The starting design was a 112-residue nanobody (VHH) modelled against a YraN family protein from a Bacteroidota bacterium. It sat with all three CDR loops, and a little framework, on a patch of helix, strand and loop. All structures and binding outcomes described here were computed predictions, and none was measured in an assay.

Target sequence: MGPYGEALAAAYLRTQGYRLLFQNWRSGPHEIDLIAWHQGELAFIEVRTVSAHAPSPPETSIGPSKQAALHRAIQHFLQENPAYSALPARIDIVAIRLTHPPEVVLLPDAFR

Starting design: EVQLVESGGGLVQAGGSLRLSCVASGIGASLDDSAWYRQPPGNERDWVATIAGSRTKYADSVKGRFTVSRDNAKNTLYLQMNSLEPEDTATYYCWDFENQIWGQGTLVTVSS

Predicted structure:
Amino acid sequence: MGPYGEALAAAYLRTQGYRLLFQNWRSGPHEIDLIAWHQGELAFIEVRTVSAHAPSPPETSIGPSKQAALHRAIQHFLQENPAYSALPARIDIVAIRLTHPPEVVLLPDAFR
Amino acid sequence: EVQLVESGGGLVQAGGSLRLSCVASGIGASLDDSAWYRQPPGNERDWVATIAGSRTKYADSVKGRFTVSRDNAKNTLYLQMNSLEPEDTATYYCWDFENQIWGQGTLVTVSS
Repeated sequence: MGPYGEALAAAYLRTQGYRLLFQNWRSGPHEIDLIAWHQGELAFIEVRTVSAHAPSPPETSIGPSKQAALHRAIQHFLQENPAYSALPARIDIVAIRLTHPPEVVLLPDAFR
Repeated sequence: EVQLVESGGGLVQAGGSLRLSCVASGIGASLDDSAWYRQPPGNERDWVATIAGSRTKYADSVKGRFTVSRDNAKNTLYLQMNSLEPEDTATYYCWDFENQIWGQGTLVTVSS
């Protein structure tokens, strides 16, 4: 289900003018679901999926432990990819409720 | 159509200097967030420097010798290259993060 949810998020983001750079980036313990360029910023994107039984709209909140892990992964990404290190950056959340058609909520600049 | 055109390459002796230019043209052309890359003969394209707003970053191999700058009025990106070494021999490309396009390149040859 994770790969399906990430594919849905990627397709949705392209319709929203995001230009995808990396999908499922991994390095050691670090993971970032999607990395894109959008409207002058480097967007690090966390994808959440919930079942069709979950309430509408799908929840976009991310707990402090996951936020900290994502910040560490981003820092590691920029260390490995210094070409991107001077670019303005943000974190976006894409929450998907797996209905037909899927219900997608995009929360740009969700947290720092 | 956005186009990037590099110029200023040529043959220079080690220890010399060159200034490269990259002019952006066309509707939507911008070099607000841009970079220089280089491709040594027979090798992959390597990152050299990024400029984003007032921030700049350099590859370790060029720090202190190369300076990236931008003239927004002329829609032009510059790379000032000082203390050139034979290892700096490459085709130099500019990159536009917003439009995701490359220039055609300008060849720099540094002789000993």

Numbering ran sequentially along each chain, without an antibody scheme. In CDR1, D33 rested on target W37. Framework W47 lay against target P82 and A83. In CDR2, T50 hydrogen-bonded to the backbone of target A83, A52 met target A86 and L87, and R55 and K57 also leaned on that A86. In CDR3, F97 nestled against target W37, Y84 and L87, E98 hydrogen-bonded to target W37, and Q100 lay against target R19. Each round altered the best design so far, called the reference, and was judged against it.

Round 1 tried E98D, shortening the acid that hydrogen-bonded to target W37. After this substitution, the binder showed parity in predicted affinity with the reference. D98 made the same bond, suggesting that either length could reach the indole. The starting design remained the reference.

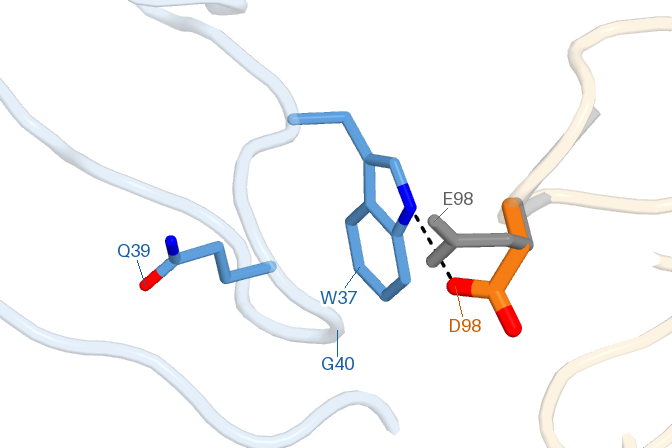
E98D beside target W37, Q39 and G40, with the old side chain gray, the new one orange and target residues blue. Here and below, any dashes link polar atoms that lie close in one sampled model; the text goes by what most predictions agree on, which may be fewer bonds.

Round 2 tried D33H+N99D, where D33 had rested on target W37 and N99 had grazed target R19. For predicted binding, the pair was highly beneficial, and it became the reference. H33 contacted target W37, G40, L87 and P88, while D99 still only brushed R19. An imidazole plausibly suited this largely nonpolar patch better than a carboxylate, although the round could not divide the credit between the substitutions.

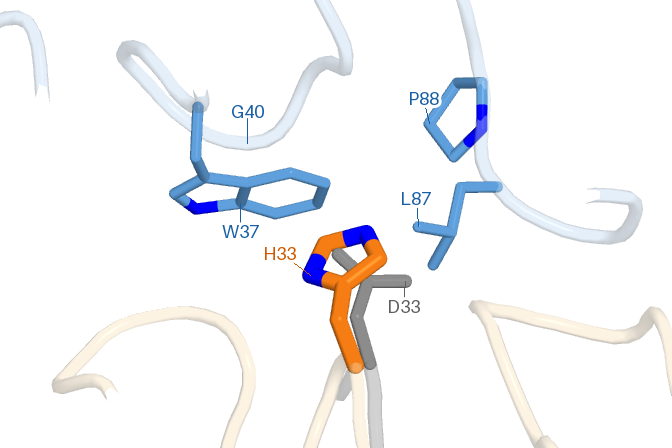
D33H with target W37, G40, L87 and P88.

Round 3 tried R55L. In the reference, R55 lay against target A86 and hydrogen-bonded to its backbone. The variant was predicted to bind less tightly and was set aside. L55 scarcely reached A86, and binder H33 lost contact with target G40. A leucine side chain offered no hydrogen-bond donor, which probably accounted for the loss.

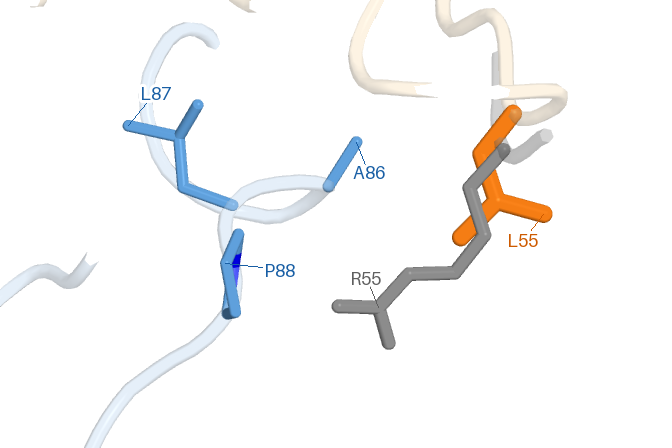
R55L with target A86, L87 and P88.

Round 4 tried F97G, removing the ring that sat against target W37, Y84 and L87. This left the nanobody a weaker binder in the prediction, so F97 stayed. G97 only skimmed target L21 and Y84, and the pose shifted. Binder H33 exchanged target W37, G40 and P88 for contact with Y84 and a hydrogen bond to the A83 backbone, while the binder's own Y37 met target A83. These contacts apparently could not replace the hydrophobic surface that the ring had covered.

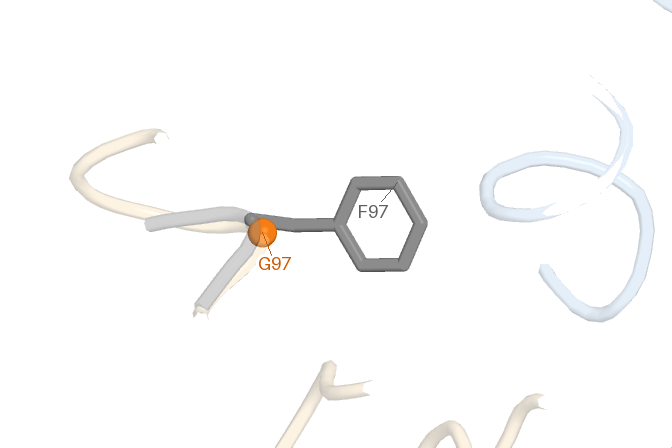
F97G, with the old binder laid onto the new pose and no target residue close enough to draw.

Round 5 tried D99E, lengthening an acid that had only grazed target R19. What it produced was essentially unaltered predicted binding, and D99 was retained. E99 formed a salt bridge with R19. The cost of desolvating the charges and ordering a longer side chain may have cancelled the attraction.

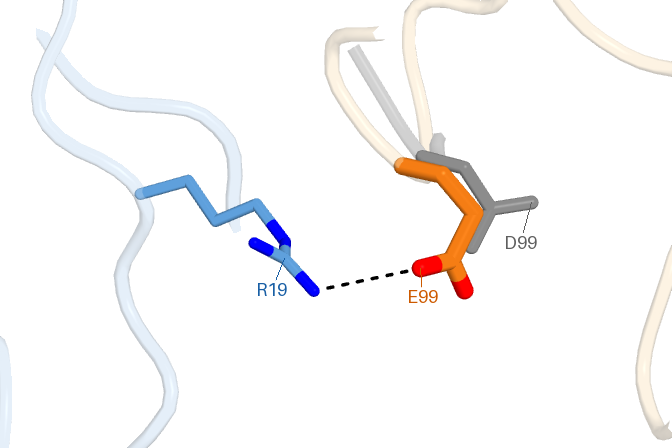
D99E with target R19.

Round 6 tried K57F+F97Y. K57 had leaned on target A86, and F97 on target W37, Y84 and L87. After these substitutions, the binder showed a large loss in predicted affinity, and neither was kept. It adopted a different pose, with F57 on target E59 and T60 and Y97 just brushing target S56 and T60. Either the ring at 57 or the hydroxyl at 97 might have disfavored the original fit.

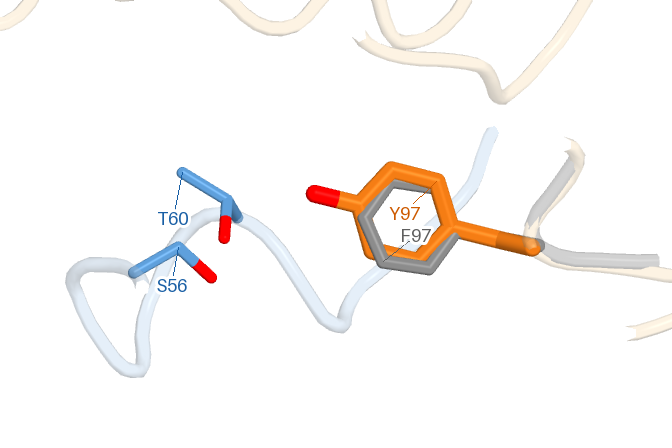
F97Y with target S56 and T60, the old binder laid onto the new pose.

Round 7 tried T50P+D99E. T50 had hydrogen-bonded to the backbone of target A83, and D99 had lightly touched target R19. For computed binding, the pair was severely detrimental and was dropped. The binder could not be placed reliably. Since D99E alone had been neutral, proline was the likely cause: it removed a hydrogen-bonding hydroxyl and may have distorted the binder's backbone.

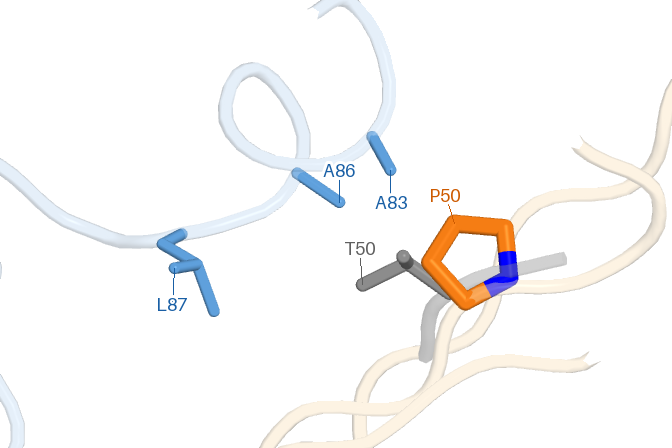
T50P with target A83, A86 and L87.

Round 8 tried A52I+K57R. Both original residues had touched target A86, and A52 had also met target L87. This variant was predicted to bind far less tightly than the reference and was discarded. No dependable arrangement of the complex emerged. A branched isoleucine may have crowded a space that fitted alanine, though the arginine could also have contributed.

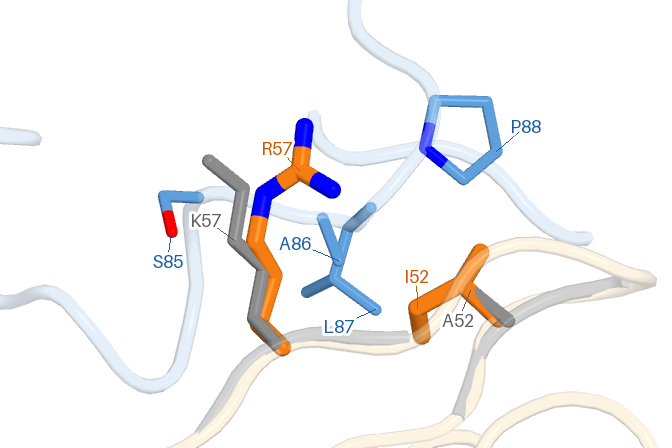
A52I+K57R with target S85, A86, L87 and P88, the variant laid onto the earlier design's pose.

Round 9 tried H33D+S34T. H33 had spanned target W37, G40, L87 and P88, whereas S34 had no lasting target contact. The pair left the nanobody a much weaker predicted binder, and the reference stood. D33 touched only target W37, and T34 found no consistent partner. Because D99 was still present, this supported histidine as the main source of the gain in round 2, although an effect of S34T could not be excluded.

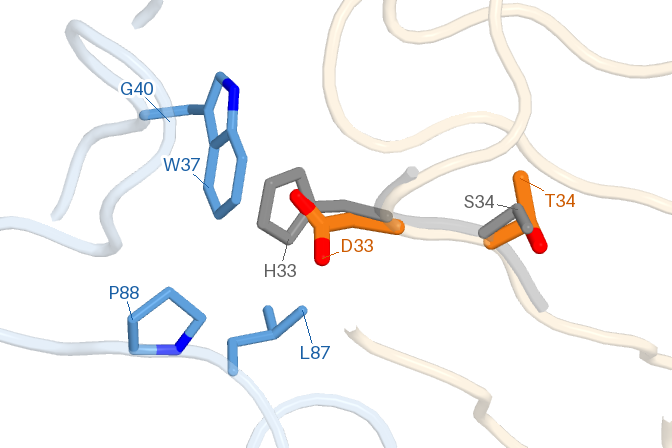
H33D+S34T with target W37, G40, L87 and P88.

Round 10 tried A52L+R55T. A52 had sat against target A86 and L87, while R55 had touched that A86 and bonded to its backbone. What the pair produced was far weaker modelled binding, so it was not carried forward. The pose was too uncertain for contacts to be read. Extra bulk at 52 and shorter reach at 55 were both plausible causes.

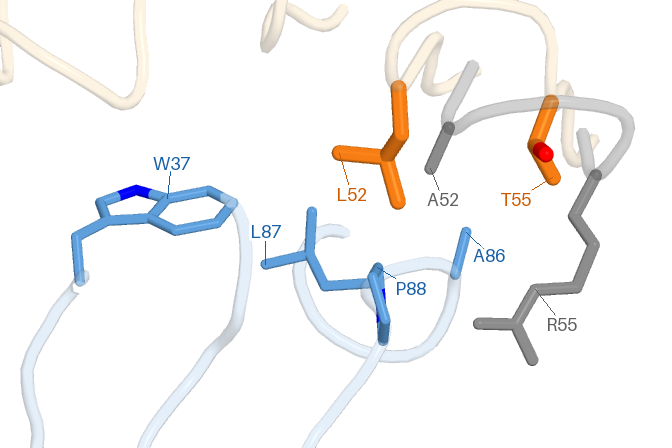
A52L+R55T with target W37, A86, L87 and P88.

Round 11 tried Q100I, replacing the glutamine that lay against target R19. Afterwards the binder showed a loss in predicted affinity, and Q100 stayed. I100 kept R19 and added target L21, but binder H33 lost target G40 and P88, and binder F97 lost target W37. The added hydrophobic contact seemed to come at the expense of more useful ones elsewhere.

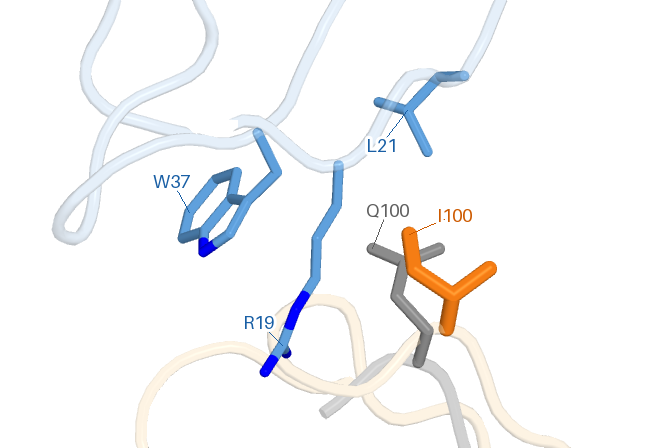
Q100I with target R19, L21 and W37.

Round 12 tried R55H, again at the arginine that touched target A86 and bonded to its backbone. For predicted binding, the substitution was detrimental, and R55 was retained. H55 made only glancing contact with A86. Histidine, like leucine, was shorter than arginine, suggesting that polarity was insufficient without the length to reach the backbone.

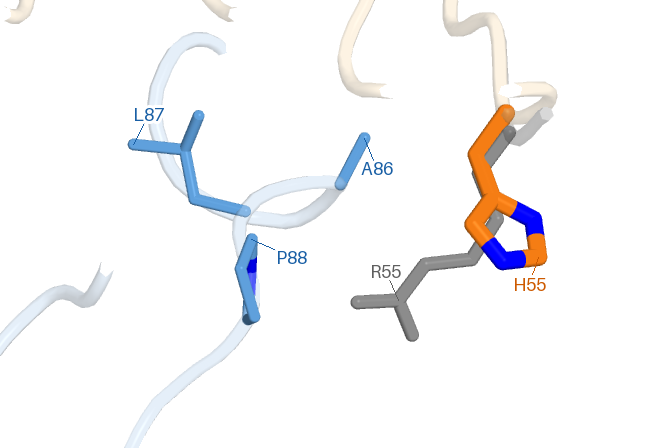
R55H with target A86, L87 and P88.

Round 13 tried F97M, putting a flexible chain in place of the ring on target W37, Y84 and L87. The variant was computed to bind less tightly than the reference and was set aside. M97 held Y84 and L87 but missed W37. Binder Y37, T50 and R55 gained contacts with target A83, A86 and P88, respectively, yet H33 lost target G40 and P88, and R55 lost its hydrogen bond. Together with F97G, this suggested that the ring's shape mattered as well as its hydrophobicity.

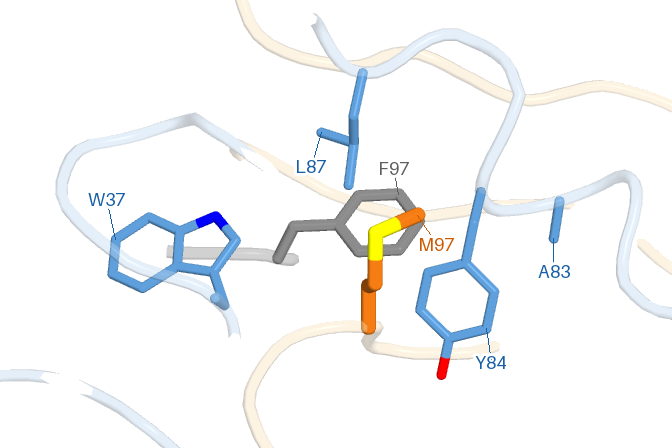
F97M with target W37, A83, Y84 and L87.

Round 14 tried E98D in the reference carrying H33 and D99, where E98 both rested on target W37 and hydrogen-bonded to it. The substitution left the nanobody a stronger predicted binder, and this variant became the reference. D98 kept both interactions, and the backbone of binder F97 gained a hydrogen bond to target W37, although H33 lost target L87. The shorter acid may have drawn CDR3 closer to the indole. Since the same substitution had been neutral in round 1, its value apparently depended on the changes made in round 2.

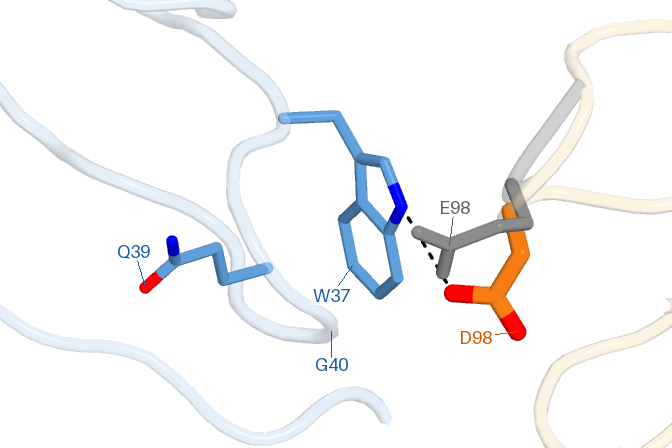
E98D with target W37, Q39 and G40.

Round 15 tried A52M+F97W. A52 had touched target L87, while F97 had contacted target W37, Y84 and L87 and bonded to W37 through its own backbone. What the pair produced was much weaker predicted binding, and the reference was unchanged. No convincing placement was found. Both side chains had grown, so overcrowding was a reasonable inference, but neither could be blamed individually.

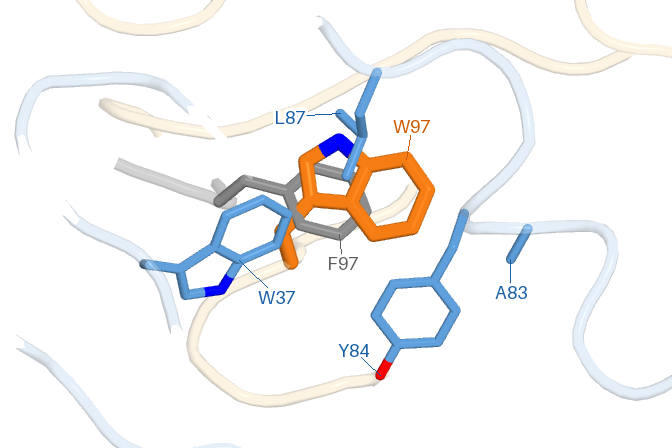
F97W with target W37, A83, Y84 and L87.

Round 16 tried R55K+F97A. R55 had bonded to the backbone of target A86, and F97 had lain against target W37, Y84 and L87, with its backbone bond to W37. After these substitutions, the binder showed a steep loss in predicted affinity, and both were dropped. Its position on the target was unresolved. Losing the ring probably hurt, as in earlier rounds, and lysine may have been a poor stand-in for arginine.

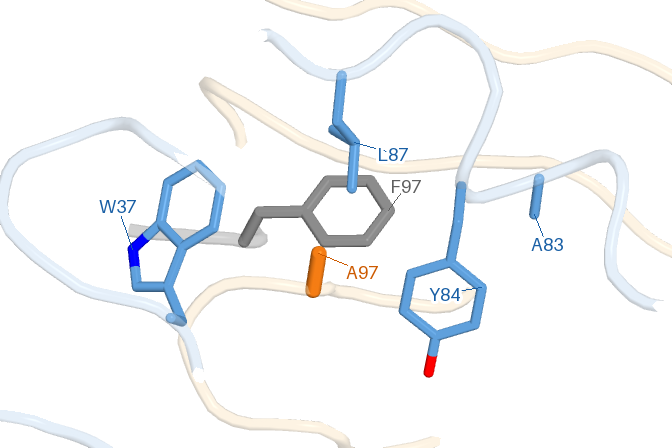
F97A with target W37, A83, Y84 and L87.

The best design overall came from round 14 and carried D33H+E98D+N99D. It was predicted to bind far better than the start, with moderate confidence in its modelled interface.

Final design: EVQLVESGGGLVQAGGSLRLSCVASGIGASLDHSAWYRQPPGNERDWVATIAGSRTKYADSVKGRFTVSRDNAKNTLYLQMNSLEPEDTATYYCWDFDDQIWGQGTLVTVSS

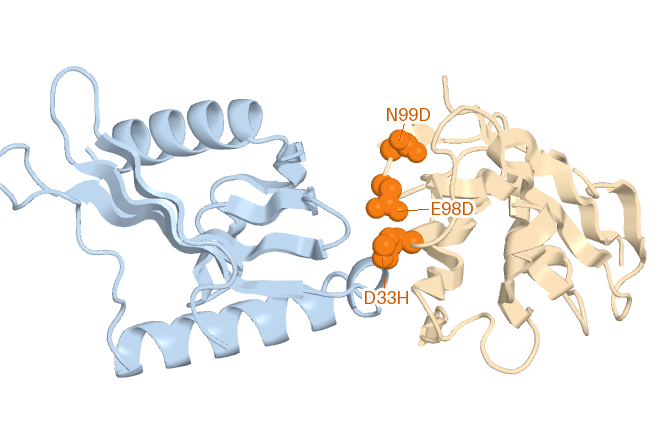
The whole final complex, with the target pale blue, the binder pale orange and the side chains that differ from the start as orange spheres.

The predictions favored a binder that fitted closely around target W37 and the neighboring Y84, L87 and P88. That meant phenylalanine at binder position 97, histidine at 33 and, in that setting, a short hydrogen-bonding acid at 98. Along the target backbone, they favored threonine at binder position 50 for target A83 and the long donor arginine at 55 for target A86. A small residue seemed preferable at 52, though larger ones were only tried in pairs, as were replacements for binder K57. Binder W47 supported the interface but was never varied. Near target R19, either acid served at 99, and glutamine fared better than isoleucine at 100.

The predictions argued against removing the ring at 97 or shortening the side chain at 55, and probably against proline at 50 and bulk at 52. They also gave no reason to accept a new contact that came with a looser fit of binder H33 and F97 against the target.